Designing a nanobody against the sulfurtransferase TusA

The target is the sulfurtransferase TusA: MNADVKVDAKGLSCPMPIVRAKKAIDALESGQVMELETTDKGSVNDFQGWVKQTNHEMLGTEEENGVYRFFVKKV

The starting nanobody, numbered sequentially along its chain, is: EVQLVESGGGLVQPGRSLTLSCAASGFTESIEYVGWYRQAPGKQRELVAAILEDLILYADSVKGRFTISRDNAKNSIYLQMNSLRPEDTALYYCAALDEAKEKVYWGQGTQVTVSS

Here is the predicted structure of the unmutated complex.
Amino acid sequence: MNADVKVDAKGLSCPMPIVRAKKAIDALESGQVMELETTDKGSVNDFQGWVKQTNHEMLGTEEENGVYRFFVKKV
Amino acid sequence: EVQLVESGGGLVQPGRSLTLSCAASGFTESIEYVGWYRQAPGKQRELVAAILEDLILYADSVKGRFTISRDNAKNSIYLQMNSLRPEDTALYYCAALDEAKEKVYWGQGTQVTVSS
Repeated sequence: MNADVKVDAKGLSCPMPIVRAKKAIDALESGQVMELETTDKGSVNDFQGWVKQTNHEMLGTEEENGVYRFFVKKV
Repeated sequence: EVQLVESGGGLVQPGRSLTLSCAASGFTESIEYVGWYRQAPGKQRELVAAILEDLILYADSVKGRFTISRDNAKNSIYLQMNSLRPEDTALYYCAALDEAKEKVYWGQGTQVTVSS
């Protein structure tokens, strides 16, 4: 799945993945897609909650080798 | 230097309320990212509530029961916890982000125990 911006938050603990994701998606235009990569399992639930509360669209999630990837479209 | 000090925890019965306070010091300008996190024994630390610039976030498990607020004049962050449940039992931490250093500062935590 393609993204307009890739946010690298691997190795960072909460709340840093969400902070970086918010900064990146705030700089996007409607319809653009952000990919977030994180290795912090605790941040997964927090990030999903953030997407739900902002009404952005979760396009997909992937997990491989301890890396969680989220694809979020700015609405 | 930068310090966060939590207070207000305690032992309460289910259905009761508590207010947690976090006194922040050592920050020179506005703190745009602040939050309350909790950690129960054997579990990962999880977000309870946060203020992220123009957004307020709550964990699904506390939405409608907990309210985060802040008082910039006092450099204080609050968590009002209503309708407490045994599942809310945890050590509650205040967190604040120093954006220039990309460093999150944590308080020592205040214990909240909800039990009959």

All structures and binding effects described here are predicted by computation, and none comes from an experiment.

The first mutant combines L52N and I56W in CDR2, and it underperforms the starting design in silico. Binder Leu52 originally rests against target Lys22, while Ile56 only grazes target Gln53. The mutant cannot be placed reliably on TusA, so its contacts are unknown and neither mutation can be singled out. The starting design remains the incumbent, the best so far.

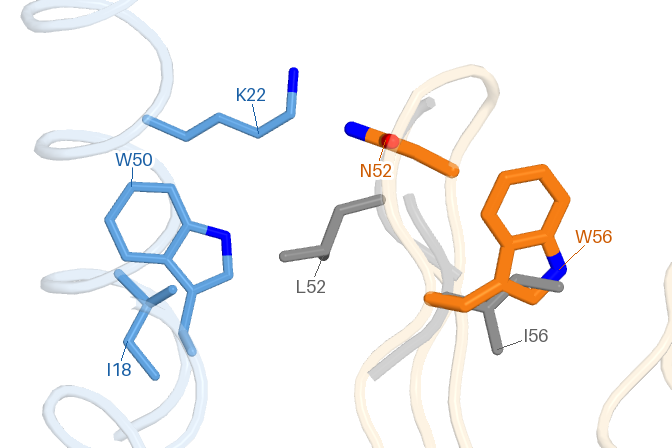
L52N and I56W near target Ile18, Lys22 and Trp50, with old side chains gray, new ones orange and target residues blue. Dashes in these pictures mark polar contacts in a single prediction; some don't hold up in repeat predictions, and the text doesn't count them.

With Y33F in CDR1 and I56L in CDR2, computed binding is essentially unchanged. Phe33 keeps the tyrosine's contact with target Val19 and adds Pro15, while Leu56 stays at the margin. Packing elsewhere shows both gains and a loss, and neither mutation is kept.

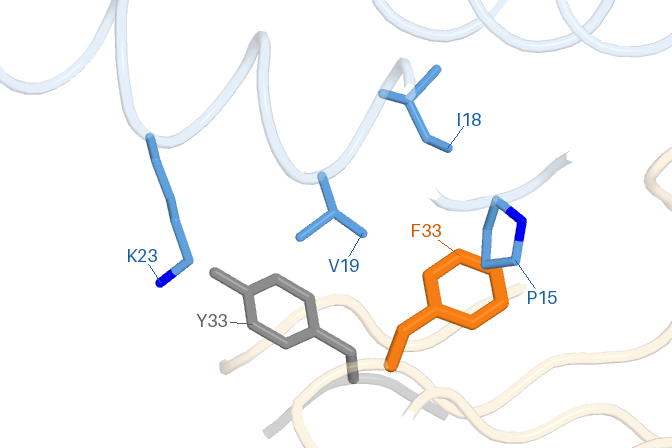
Y33F with target Pro15, Ile18, Val19 and Lys23.

The CDR2 pair L57Y and Y58R performs about as well in silico as the incumbent, which stays. Tyr57 covers target Trp50 and Gln53, as leucine does, and also reaches Gly49. Binder residue 58 hydrogen-bonds to target Gln53 through its backbone, which probably explains why a very different side chain is tolerated.

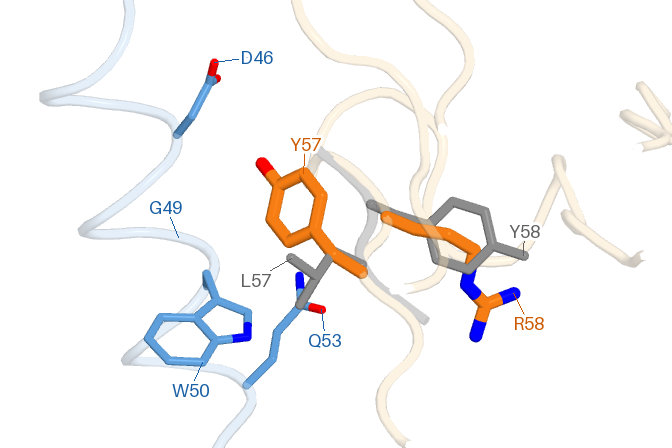
L57Y and Y58R with target Asp46, Gly49, Trp50 and Gln53.

When L55E is made alone in CDR2, the modelled interface improves. Leucine simply lies against target Lys22. Glutamate preserves that packing and adds a salt bridge to the lysine and a hydrogen bond to target Trp50. These gains appear to outweigh the nearby negative charge of target Asp26 and the loss of binder Glu53's bridge to Lys22. This mutant becomes the incumbent.

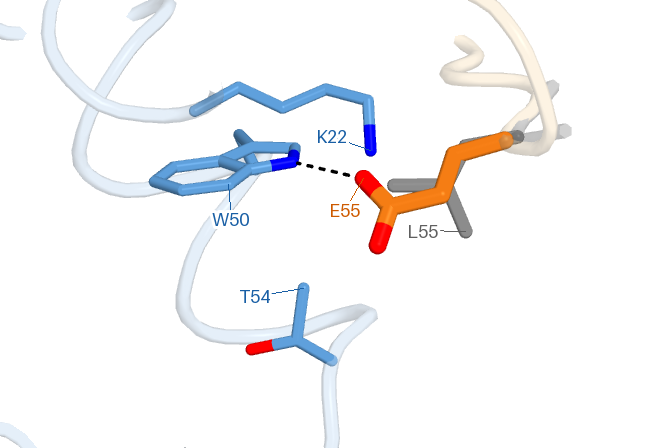
L55E with target Lys22, Trp50 and Thr54.

Adding L52E and D54Y sends computed binding sharply down. In the incumbent, Leu52 contacts target Lys22 and Trp50, and Asp54 pairs with that lysine. No dependable bound structure emerges for the mutant. Putting a charge at a packing position while removing a salt bridge is a plausible cause, and the pair is discarded.

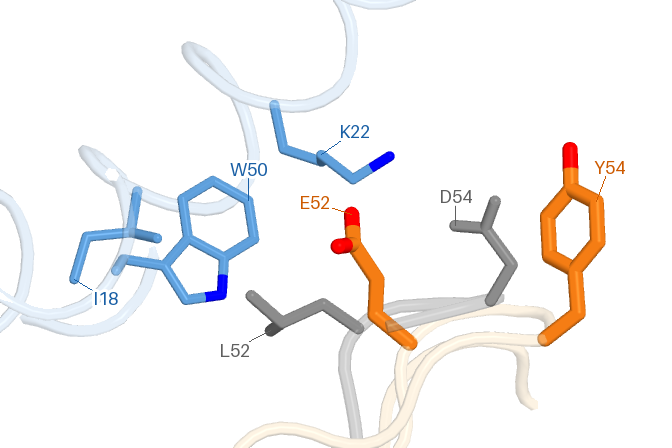
L52E and D54Y with target Ile18, Lys22 and Trp50.

The mutant carrying Y33D and E53K is expected to be a much weaker binder. The incumbent's Tyr33 lies against target Val19 and Lys23, and its Glu53 sits near target Asp26. Lysine could in principle relieve that repulsion, but it would also be close to target Lys22, and aspartate cannot replace a ring's packing. The mutant's placement is too uncertain to test either idea.

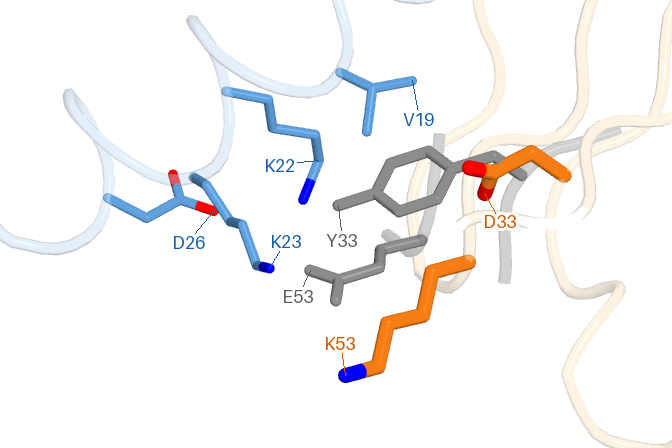
Y33D and E53K with target Val19, Lys22, Lys23 and Asp26.

With Y33R and L57N, the modelled interaction gets far weaker, again without a trustworthy binding geometry. The binder gives up both the ring over target Val19 and the leucine against target Trp50 and Gln53. Polar replacements may suit these surfaces poorly, although their separate costs are unknown.

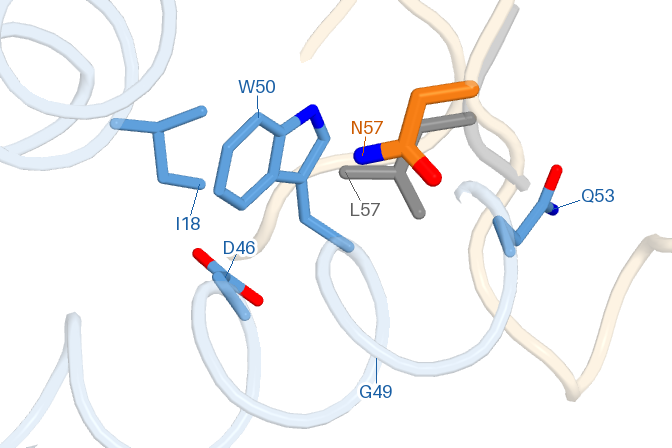
L57N with target Ile18, Asp46, Gly49, Trp50 and Gln53.

Y33F by itself leaves computed binding about level. The ring stays on target Val19 and trades Lys23 for Pro15. Salt bridges appear from binder Glu32 to target Lys23 and from binder Asp60 to target Lys52, yet bring no clear net benefit. The tyrosine hydroxyl seems dispensable, and the incumbent still carries only L55E.

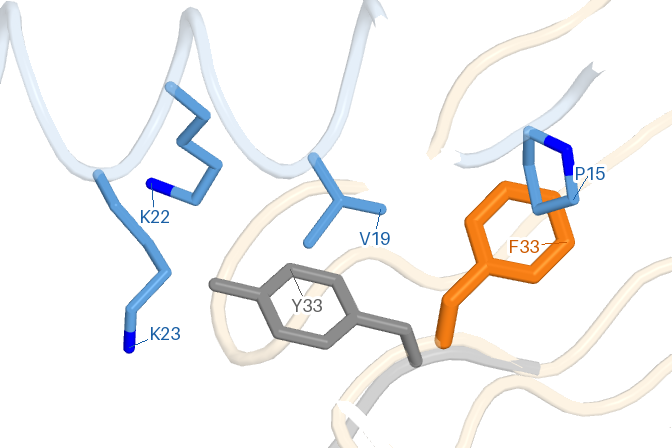
Y33F with target Pro15, Val19, Lys22 and Lys23.

Combining E32Y with Y33F in CDR1 gives a mutant that outperforms the incumbent in silico. Glu32 has no persistent partner, whereas Tyr32 spreads across target Val19, Lys22 and Lys23. Lysine has a long hydrocarbon stem, so even this charged helix offers a surface for a ring. Phe33 again meets target Pro15 and Val19, and binder Glu53 regains its bridge to target Lys22. Because Y33F alone is neutral, E32Y probably supplies the gain, though it may depend on its neighbour. Both are carried forward.

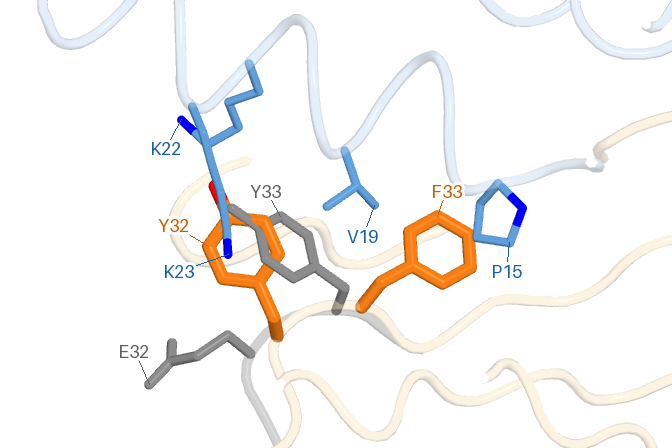
E32Y and Y33F with target Pro15, Val19, Lys22 and Lys23.

With L52W in CDR2 and E99A in CDR3, the modelled interface deteriorates. Trp52 touches target Ile18 and Trp50 in addition to Val19 and Lys22, but binder Asp54 loses its salt bridge and Glu55 its hydrogen bond. Ala99 also forfeits the glutamate's bridge to target Lys23. The bulky ring may disturb its loop, the lost charge may matter, or both. The incumbent stands.

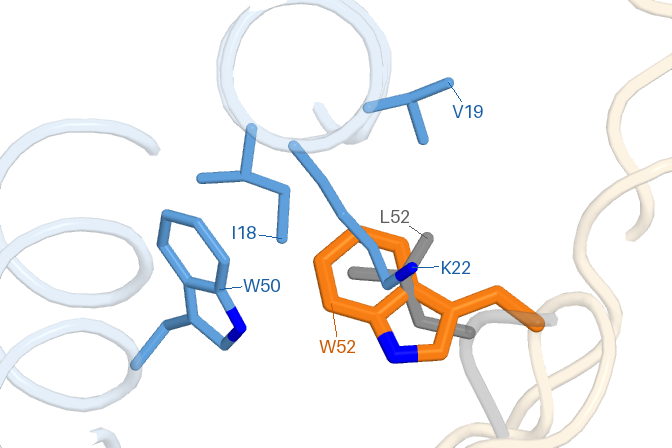
L52W with target Ile18, Val19, Lys22 and Trp50.

Y32F together with E102F in CDR3 makes computed binding go down. Phe32 touches the same target residues as tyrosine. Phe102 lies against target Met16, Arg20 and Lys23 but cannot form the glutamate's salt bridge with Arg20, and binder Glu53 loses hold of target Lys22. Lost charge pairing is a reasonable explanation, though the missing hydroxyl may contribute. Neither mutation is retained.

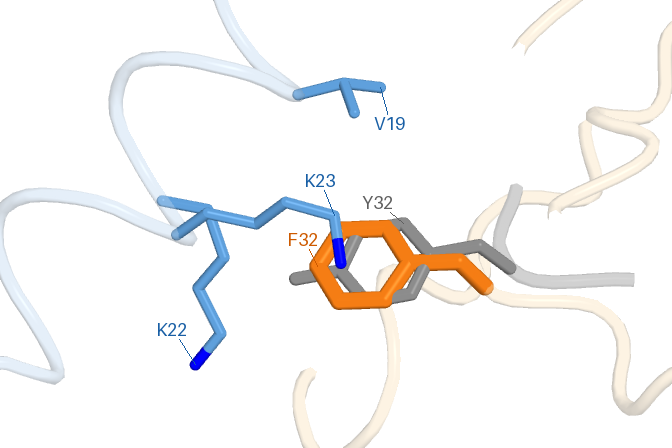
Y32F with target Val19, Lys22 and Lys23.

The CDR2 mutations I56V and Y58W make little difference to the modelled interaction and are not adopted. Val56 only brushes target Gln53, like the isoleucine before it, and Trp58 preserves the backbone hydrogen bond to that residue. Side-chain identity again seems unimportant at binder position 58.

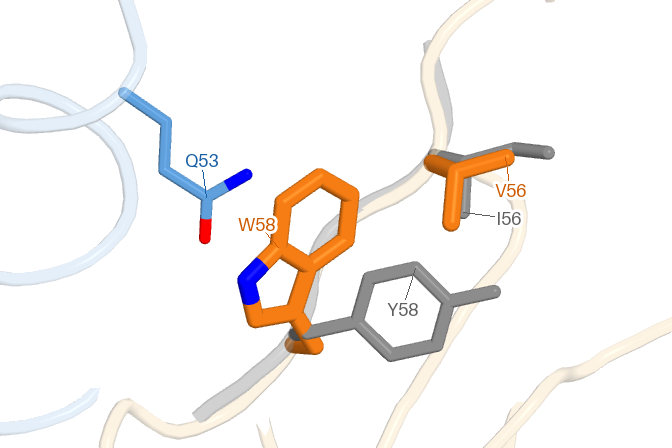
I56V and Y58W with target Gln53.

E53D and E99D shorten an acidic side chain in each of CDR2 and CDR3, and the modelled interaction gets stronger. Asp53 gives up packing and a salt bridge with target Lys22 while remaining near Asp26. Asp99 keeps the bridge to target Lys23 but loses the packing. These contacts do not explain the gain, and neither mutation is tested alone. Both enter the incumbent.

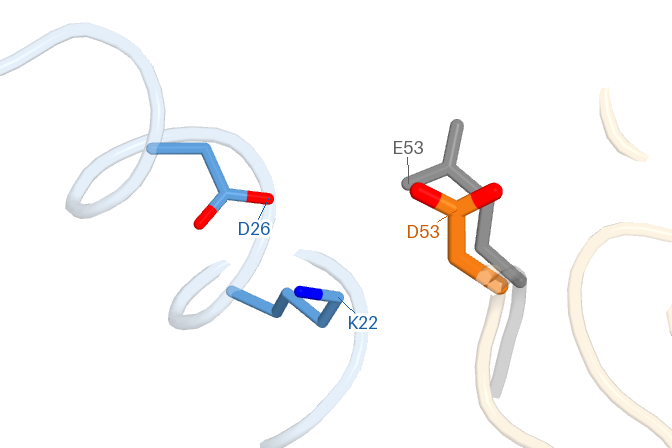
E53D with target Lys22 and Asp26.

After A100P and E102D in CDR3, computed binding holds steady, so the incumbent is unchanged. Neither alanine nor proline at binder position 100 makes lasting contact. Asp102 loses the glutamate's contact with target Met16 but retains the bridge to Arg20, suggesting that charge matters more than length here.

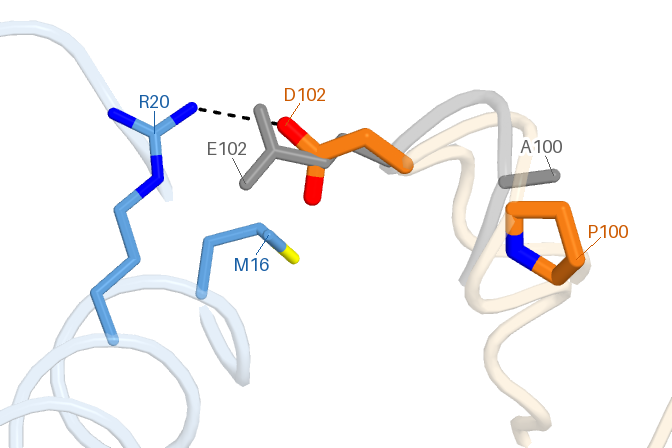
A100P and E102D with target Met16 and Arg20.

The single mutant Y32D underperforms in silico by a wide margin and is dropped. Aspartate forms a salt bridge with target Lys23, but the ring's packing against Val19 and Lys23 disappears, and binder Leu52 loses contact with target Trp50. At this position, covering the helix appears to be worth much more than matching its charge.

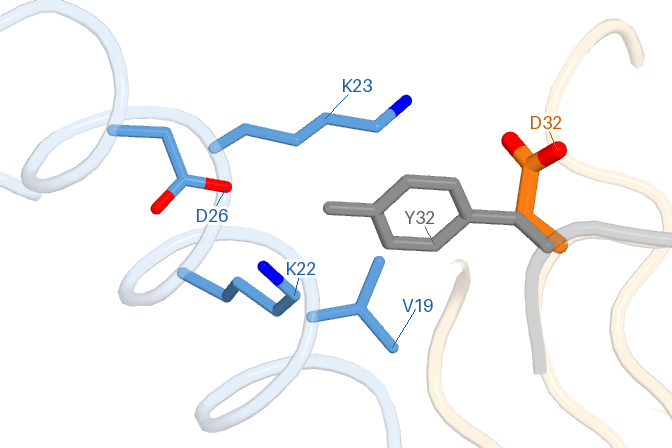
Y32D with target Val19, Lys22, Lys23 and Asp26.

Pairing E102D with V104A in CDR3 yields a mutant expected to bind about as well as the incumbent. Both shorter side chains let go of target Met16, while Asp102 still pairs with target Arg20 and Ala104 still meets target Pro15. Their Met16 contacts therefore seem expendable, but the pair is not kept.

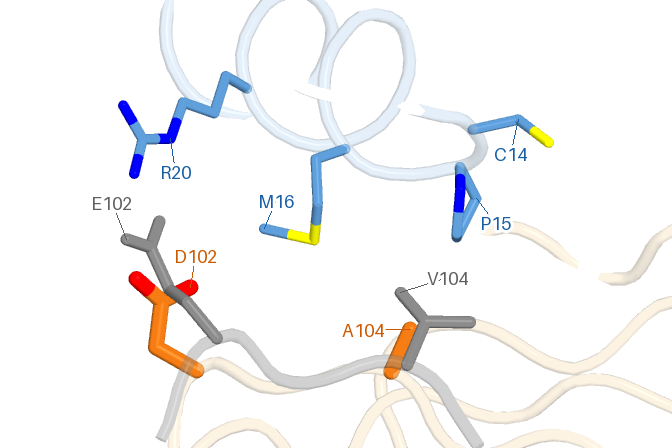
E102D and V104A with target Cys14, Pro15, Met16 and Arg20.

I31P in CDR1 has no appreciable effect on computed binding. Neither residue engages the target consistently. Elsewhere, binder Tyr37 gains a hydrogen bond to target Asp46, while binder Asp99 and Trp106 lose their respective contacts with target Lys23 and Cys14. These shifts may offset one another, and the incumbent stays.

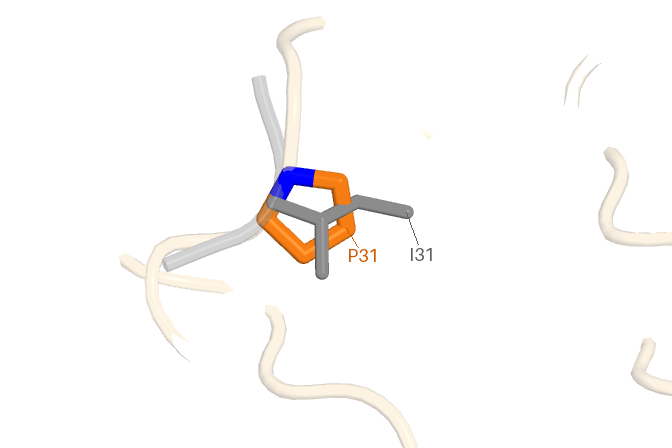
I31P, with no target residue near enough to be drawn.

The best design overall carries E32Y, Y33F, E53D, L55E and E99D. It is expected to be a much stronger binder than the starting nanobody, although its interface is predicted with only moderate confidence.

Its sequence is: EVQLVESGGGLVQPGRSLTLSCAASGFTESIYFVGWYRQAPGKQRELVAAILDDEILYADSVKGRFTISRDNAKNSIYLQMNSLRPEDTALYYCAALDDAKEKVYWGQGTQVTVSS

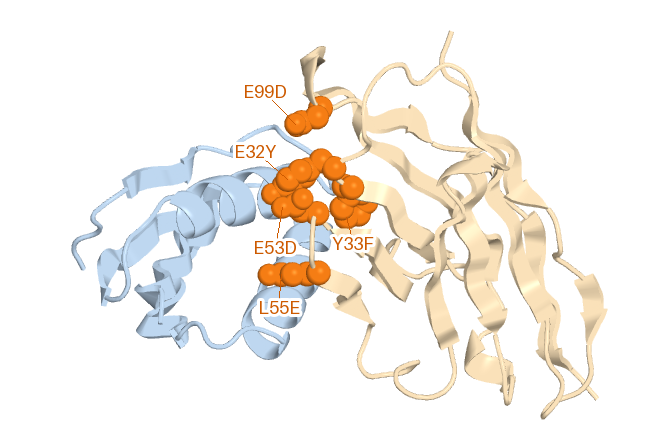
The final complex, with TusA pale blue, the nanobody pale orange and the side chains that differ from the start as orange spheres.

Against TusA, the predictions favor aromatic rings at binder positions 32 and 33, covering target Pro15, Val19 and the stem of Lys23. Tyrosine has the best support at 32, and either tyrosine or phenylalanine serves at 33. They also favor glutamate at 55, which reaches both target Lys22 and Trp50, with binder Leu52 and a leucine or tyrosine at 57 packing against that tryptophan.

Around this core, the preferred design places acidic residues at binder positions 54, 99 and 102, facing target Lys22, Lys23 and Arg20 respectively. Aspartates at 53 and 99 are favored as a pair, and either acid suits 102. Binder positions 31, 58, 100 and 104 tolerate the replacements tried, as does 56 when it stays aliphatic.

The clearest thing to avoid is exchanging the ring at 32 for a small acid, even one that makes a salt bridge. With less certainty, because the mutations come in pairs, the predictions also argue against a charge at 33, a polar or very bulky residue at 52, asparagine at 57, and removing the acids that meet the target's basic side chains.